# Reading a helical interface: a minibinder against an integrase

## The site and the starting binder

How does a small helical protein hold a surface that is greasy and charged at once? The target is an integrase from Pseudomonadota, and the sequence shown may be one domain of it. Its site lies mostly on helices, where aromatic rings sit among acidic and basic side chains, and nearby loops add a second edge. A binder has to cover the rings without stranding charge, and reach the loops without losing the helices.

The structures and the binding outcomes below are all computed by a structure prediction model; none has been measured in an assay.

Target sequence: MRFKRYGRYEFTDTPRKRAAFARKQRLEREAFPLFADQIAAEQIGADEEMKGRREQWDRQTAADRSRRATQWRKARGRLRGYRAPVRSALHAYWQQCRWPADPEYLLTMLHMYDTGRLSLPDTSPTN

Starting binder sequence: MSKKEKQLELIEEFLEEAKRYLEKIRESASKGGSPFELYYLTRKTIHRIHEAKGLIINIKASQ

Predicted structure:
């Protein structure tokens, strides 16, 4: 199901889209002059509802960003606990997997290593 | 149990979790779930698939 441009206003906020949306709202009022005040009130209510949804999205994404920042700190802290050859091997594996830069992948990789689920090349320089 | 057998078991777990996240996406869509909930569930699905593929890469590199 497509959800683009549902209801009475736009999610994307550019000057061009704001102007197009304002023009659409004006034409709706002009098409039914006897009901223009009713239509304007409904348009205001829809605009307030969309603002509320945008504010909720902003709060949720900010909380998610904070959670991921904490996960990055945890992952980097655990990485400092490995010997340098192990960190290098883990980094090579990370690059081989081509994972996005997301701390959950790093934490999962470290868990897999710690539980014996990864085979990494021996990089110990003992002769 | 061999390391390869443990890796295959974990691949199956990651794929099963991805399936569960997809089922949650379907339920959320039918209930009119929030855009953030769908974003989060989609991200988790993709994560589990990537992690399963990463283990497959490791198995192949170890042979």

The binder has two helices. On helix 1, the binder's L10 and F14 lie against the target's M112, and Q7 uses its side chain to hydrogen-bond the backbone of the target's R117. On helix 2, P35, F36 and Y39 cover the target's W57, R43 and K44 form salt bridges with D64 and E104, and N58 reaches the loop at L118 and S119. Each design below edits the reference, meaning the best design so far.

## Helix 1's start and the W57 patch

The first design combines K3L with F36Y. Here's the takeaway for the pair: predicted binding improves. In the starting binder, K3 only grazes the target's loop; L3 now rests against R117 and S119. Y36 keeps F36's contacts with the target's W57, Q60 and T61 but gives up D64. The binder's R43 and R48 also gain salt bridges with the target's E104. An uncharged side chain may suit the spot beside R117 better than lysine, though the pair was never separated. Both edits enter the reference.

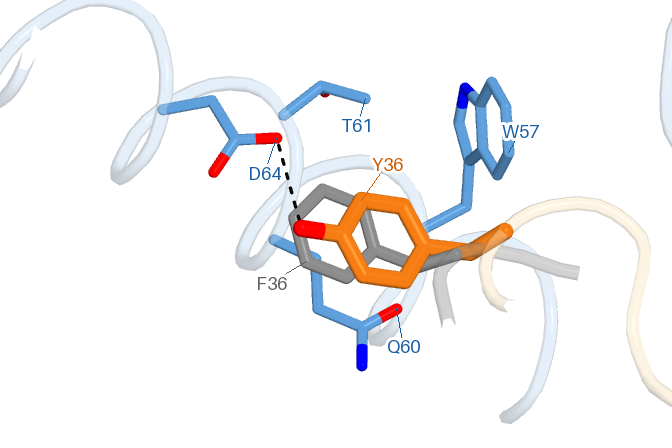
Close-up of F36Y, with the old side chain in gray, the new one in orange and the target's W57, Q60, T61 and D64 in blue. Each close-up shows one of several predicted models, with close polar atoms joined by dashes; the description keeps to bonds found in a majority of the models.

## The far end of helix 2 and the 117–120 loop

The next design changes N58 alone, to leucine. Effect of N58L on target engagement: predicted to be reduced relative to the reference. N58 touches the target's Y93 and L118, and its side chain hydrogen-bonds the backbone of S119. L58 keeps Y93, swaps L118 for L120 and loses that hydrogen bond, which a leucine side chain cannot make. Contacts from the binder's L3, K6 and Q7 to R117 disappear too, despite a new salt bridge from E13 to R117. The reference keeps N58.

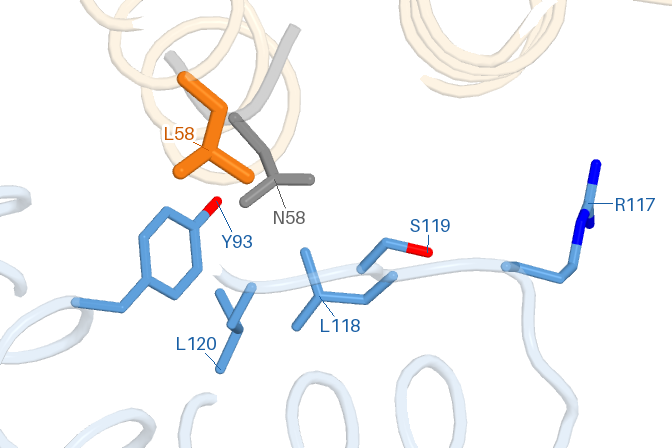
Close-up of N58L beside the target's Y93, R117, L118, S119 and L120.

## Across both helices

Now four edits together: L10M, R43K, L55W and I57P. Binding verdict in the binder: much worse, by prediction. In the reference, L10 lies on the target's M112 and R117, L55 on M112, and I57 on Q96 and C97, while R43 pairs with D102 and E104. The model gives no dependable placement for the variant, so its new contacts can't be read. Proline tends to disrupt helices, making I57P a plausible contributor, but nothing isolates it. The reference stands.

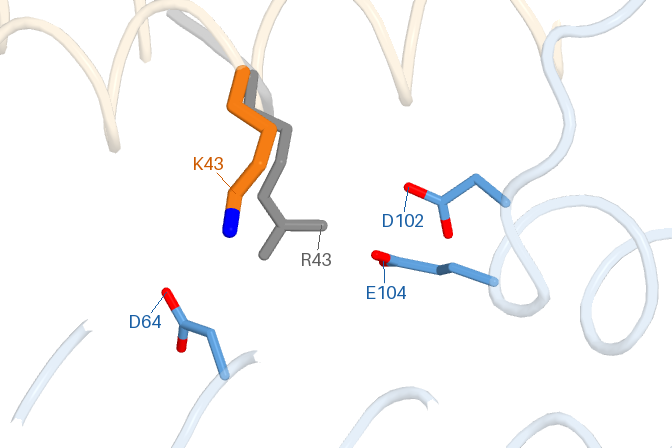
Close-up of R43K, laid onto the earlier design's pose, near the target's D64, D102 and E104.

The following design carries P35W, Y36N, R43Y and H50F. Now, when it comes to this set, predicted binding to the target gets worse. W35 still covers the target's W57, and F50 retains H50's contacts, including the backbone hydrogen bond to W99. N36, however, touches only Q60, where Y36 also met W57 and T61. Y43 hydrogen-bonds D102 but cannot replace arginine's salt bridges with D102 and E104. Those losses may matter, though the edits can't be ranked individually. None is carried forward.

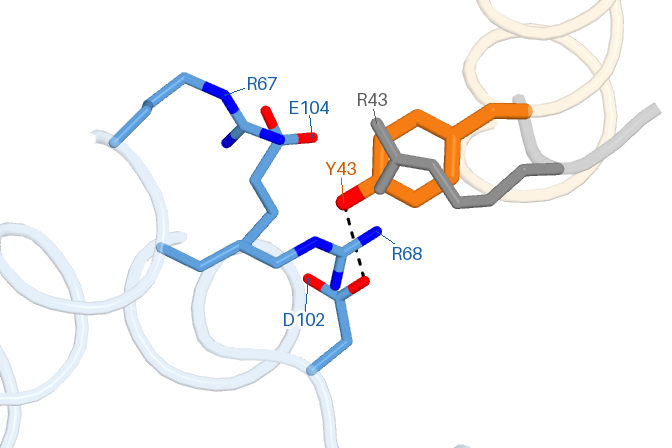
Close-up of R43Y near the target's R67, R68, D102 and E104.

## The acidic patch around E104

Here the edits are K6E, K44H, R48D and H50F. Mutation: the four together; predicted binding call: far weaker than the reference. K44 and R48 each form a salt bridge with the target's E104, K6 lies along R117, and H50 contacts W99, P100 and Y105. No reliable pose emerges for the variant. One likely problem is R48D, which puts a negative charge where a positive one had faced E104. The group still can't be untangled, and the reference is unchanged.

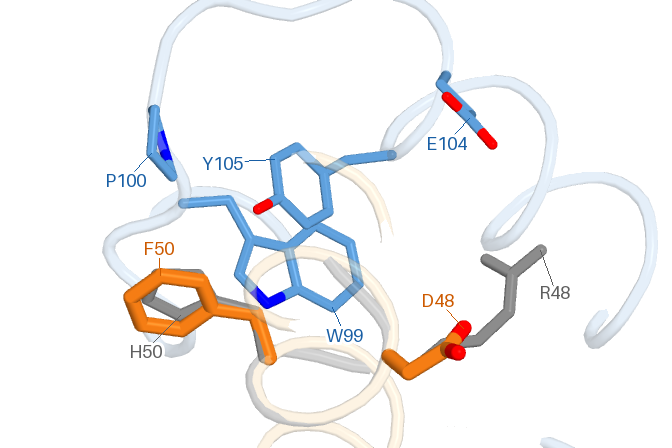
Close-up of H50F and R48D, laid onto the earlier design's pose, near the target's W99, P100, E104 and Y105.

## The Y105 ridge

E51 sits mid-ridge, and this design makes it glutamine. Here's the takeaway for E51Q: predicted binding holds steady. E51 lies on the target's Y105 and T108 and hydrogen-bonds T108. Q51 touches W99 and T108 instead, and its side chain hydrogen-bonds the backbone of Y105. Around it, the binder's R43 and H47 lose polar contacts with D102 and E104, while F14 gains T108 and S62 gains a hydrogen bond to S119. These shifts may offset one another. E51 stays in the reference.

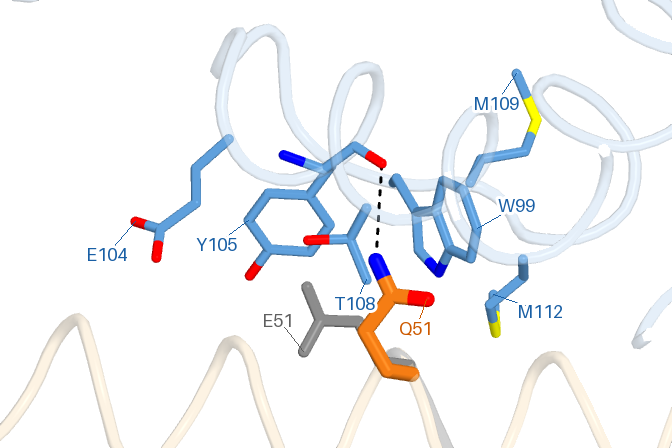
Close-up of E51Q near the target's W99, E104, Y105, T108, M109 and M112.

One turn earlier on the helix, H47 becomes glutamine. Effect of H47Q on target engagement: predicted to be improved relative to the reference. H47 hydrogen-bonds the target's D102 and E104 and rests on Y105; Q47 keeps only Y105. The binder's R43 and R48 also lose their salt bridges with E104. Counting contacts would suggest the opposite result, so the listed interactions don't explain this gain. Q47 joins the reference.

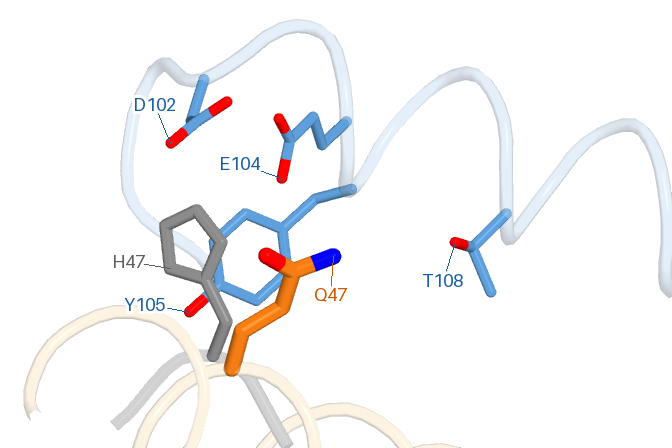
Close-up of H47Q near the target's D102, E104, Y105 and T108.

The next design pairs L10Q with E51K. Binding verdict in the binder: worse, by prediction. Q10 hydrogen-bonds the target's R117 but leaves M112, which L10 had covered. K51 holds onto Y105 and T108 and adds a salt bridge with E104. Even with that new charge pair, the combination falls short. Trading a greasy side chain for a polar one beside M112 may be the cost, though K51 could share the blame. Neither edit is kept.

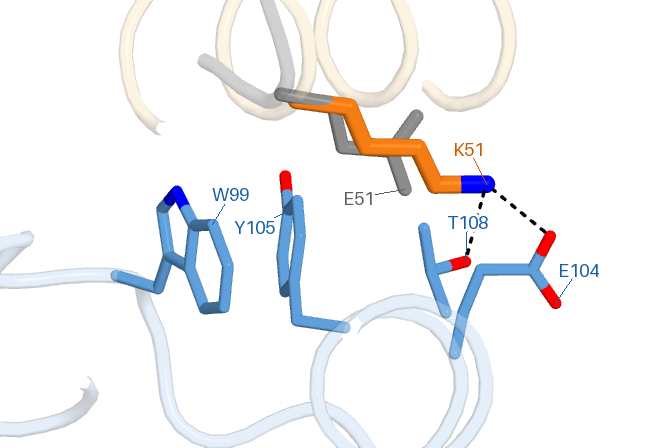
Close-up of E51K near the target's W99, E104, Y105 and T108.

Q47F and N58D come together in this design. Now, when it comes to this pair, predicted binding to the target gets much worse. The starting contacts are clear: Q47 lies on the target's Y105, and N58 bridges Y93, L118 and the backbone of S119. The variant's are not, because its modelled pose is too uncertain to interpret. Whether the ring at 47, the negative charge at 58 or both are responsible stays open. The reference keeps Q47 and N58.

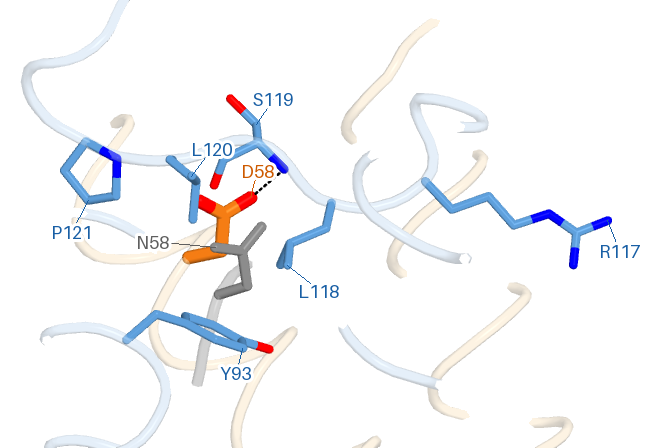
Close-up of N58D near the target's Y93, R117, L118, S119, L120 and P121.

## The rim of the interface

At the rim near W57, Y39 becomes asparagine. Mutation: Y39N; predicted binding call: unchanged relative to the reference. Y39 rests against the target's W57, while N39 makes no lasting contact with the target. Losing an aromatic contact without a predicted penalty suggests that this one contributes little, perhaps because the binder's P35 and Y36 already cover W57. The reference retains Y39.

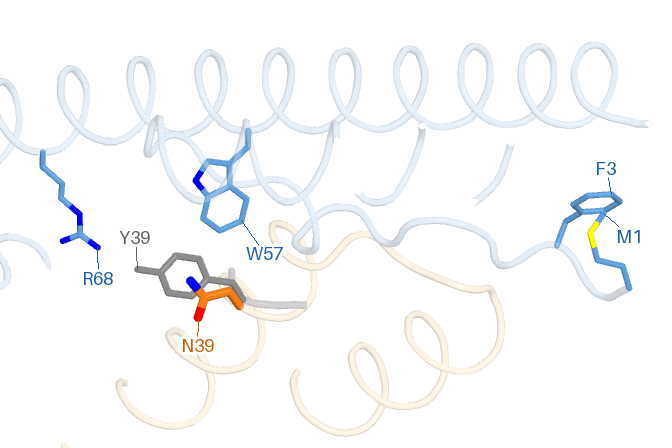
Close-up of Y39N near the target's M1, F3, W57 and R68.

Near the binder's C-terminus, S62 is replaced by alanine. Here's the takeaway for S62A: predicted binding holds steady. Both side chains merely brush the target's S119, so the small change in polarity has little to act on. S62 remains.

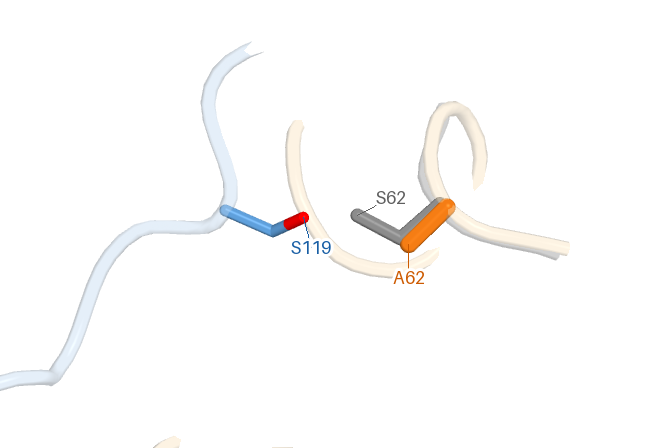
Close-up of S62A beside the target's S119.

## Helix 2's inner face

This design gathers L3A, E51K, G54M and L55R. Effect of the set on target engagement: predicted to be sharply reduced relative to the reference. L3 lies on the target's R117 and S119, E51 on Y105 and T108, and L55 on M112; G54 offers a backbone hydrogen bond to Y93. The variant has no trustworthy pose. L55R, which would set a charge against greasy M112, is a reasonable suspect but not an isolated one. All four edits are dropped.

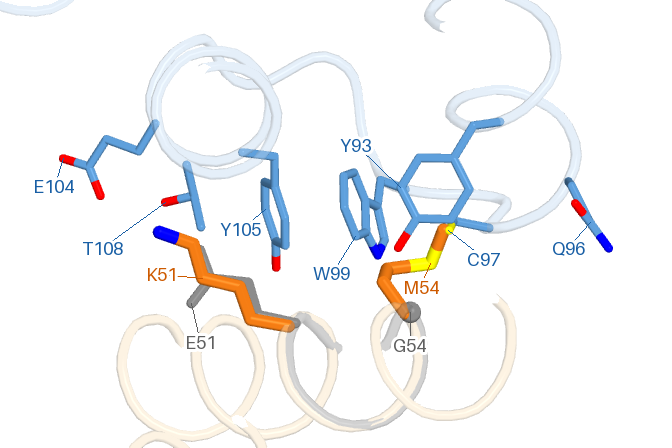
Close-up of G54M and E51K, laid onto the earlier design's pose, near the target's Y93, Q96, C97, W99, E104, Y105 and T108.

Next come K19E, S28A, T42S and E51F. Binding verdict in the binder: improved, by prediction. Positions 19, 28 and 42 have no steady contact with the target before or after. F51 gives up E51's hydrogen bond to T108 but lies across W99, Y105 and T108, and the binder's H50 gains a hydrogen bond to Y105. An aromatic ring plausibly suits this aromatic pocket, yet the other three edits could still contribute indirectly. All four enter the reference.

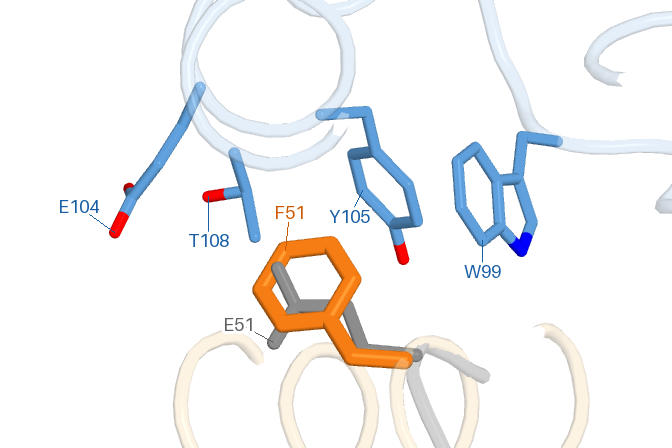
Close-up of E51F near the target's W99, E104, Y105 and T108.

Now R20E, F51Y, G54A and I57E are combined. When it comes to this set, predicted binding to the target gets worse. Y51 keeps F51's contacts and adds a hydrogen bond to T108. A54 keeps the backbone hydrogen bond to Y93 and touches W99. E57, by contrast, only skims Q96 and loses C97, where I57 had met both. A charged side chain may fit poorly there, but H50's backbone hydrogen bond to W99 vanishes as well, and no edit is isolated. The reference is unchanged.

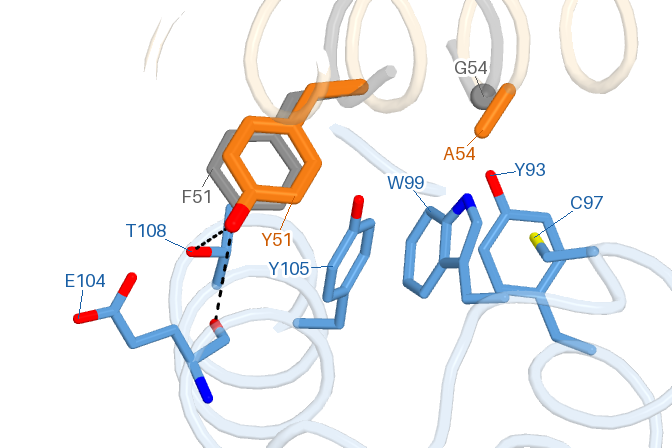
Close-up of F51Y and G54A near the target's Y93, C97, W99, E104, Y105 and T108.

## Back to the loop, then the ridge

Position 58 returns, this time as histidine. Mutation: N58H; predicted binding call: weakened relative to the reference. H58 keeps Y93, L118 and the side-chain hydrogen bond to the backbone of S119, and also lies against S119. Elsewhere, the binder's L3 loses S119 and Q7 loses its packing against R117. The bulkier ring may disturb how helix 1 meets the loop. N58 stays.

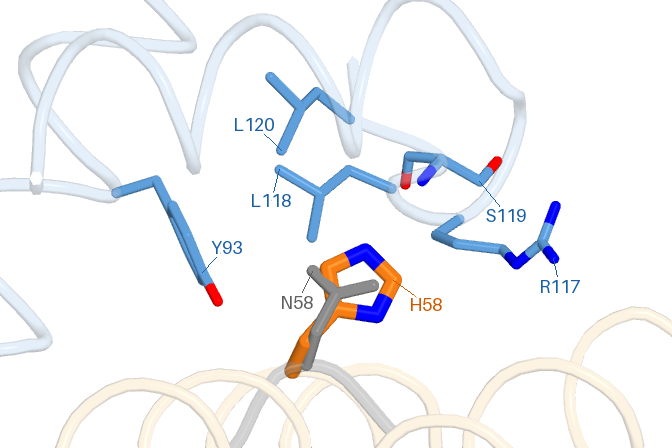
Close-up of N58H near the target's Y93, R117, L118, S119 and L120.

This design makes two greasy positions basic: L10K and F51R. Here's the takeaway for the pair: predicted binding deteriorates badly. L10 covers the target's M112 and R117, and F51 covers W99, Y105 and T108. The variant's pose is too uncertain to show what replaces those contacts. K10 would bring positive charge toward R117, a likely source of repulsion, but the two edits are not separated. Both are rejected.

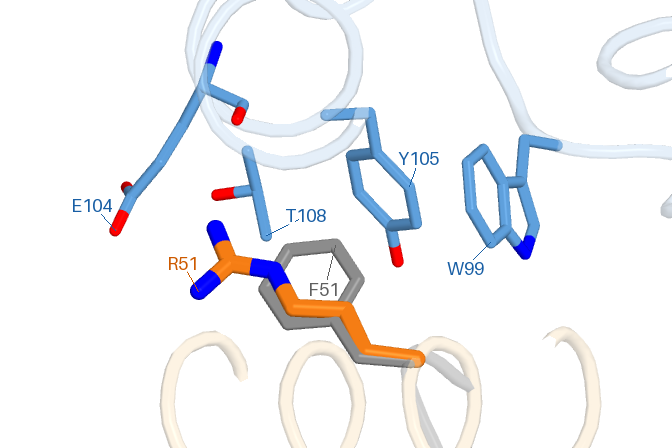
Close-up of F51R, laid onto the earlier design's pose, near the target's W99, E104, Y105 and T108.

On the ridge again, Q47T is paired with H50D. Effect of the pair on target engagement: predicted to be comparable to the reference. T47 still rests on the target's Y105, and D50 keeps both its packing and its hydrogen bond there, though the backbone hydrogen bond to W99 is gone. F51 gains E104 and M112 as L10 loses M112. Keeping Y105 covered may be enough to hold the balance. Q47 and H50 remain.

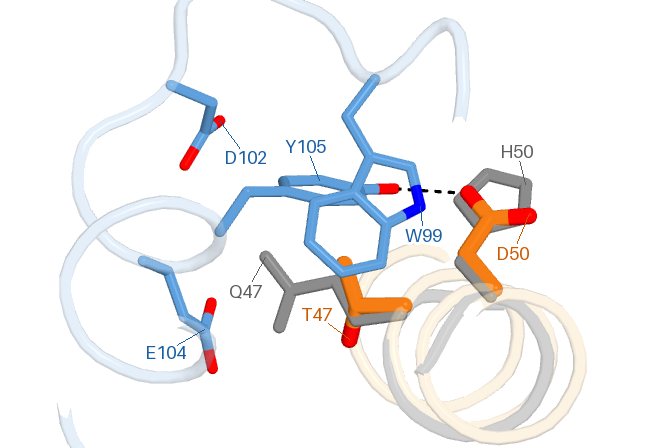
Close-up of H50D and Q47T near the target's W99, D102, E104 and Y105.

## What this target wants from a binder

The best design overall is the reference reached with K19E, S28A, T42S and E51F, which also carries K3L, F36Y and H47Q. It is predicted to bind far better than the starting binder, with a confidently modelled interface.

Final binder sequence: MSLKEKQLELIEEFLEEAERYLEKIREAASKGGSPYELYYLSRKTIQRIHFAKGLIINIKASQ

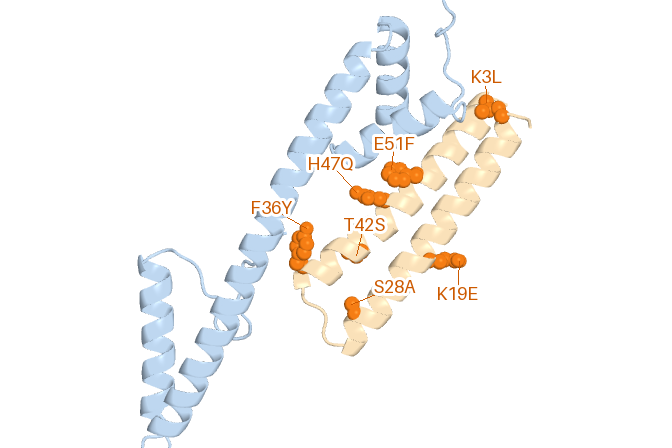
The whole final complex, with the target in pale blue, the binder in pale orange and the side chains that differ from the start as orange spheres.

The predictions favor an aromatic or greasy center. At position 51, phenylalanine across the target's W99, Y105 and T108 belongs to the best design; glutamine merely matched glutamate, and lysine or arginine appeared only in losing combinations. Leucines at 10 and 55, over M112, look worth keeping: every set that replaced either one lost, though always alongside other edits. Isoleucine at 57 carries the same caution.

The loop gives the clearest single-residue lesson. Asparagine at 58 is favored over leucine and histidine, each tested alone, so keeping a hydrogen bond to S119 is not sufficient by itself. Leucine at 3, near R117, belongs to a winning pair.

Around the target's D64, D102 and E104, basic side chains at 43, 44 and 48 make sensible charge partners, and placing acid at 48 looks risky. Yet H47Q improved the prediction while salt bridges to E104 disappeared, so more polar contacts need not mean stronger predicted binding. Positions 39 and 62 tolerate the single changes tried, which makes them reasonable places to adjust other properties.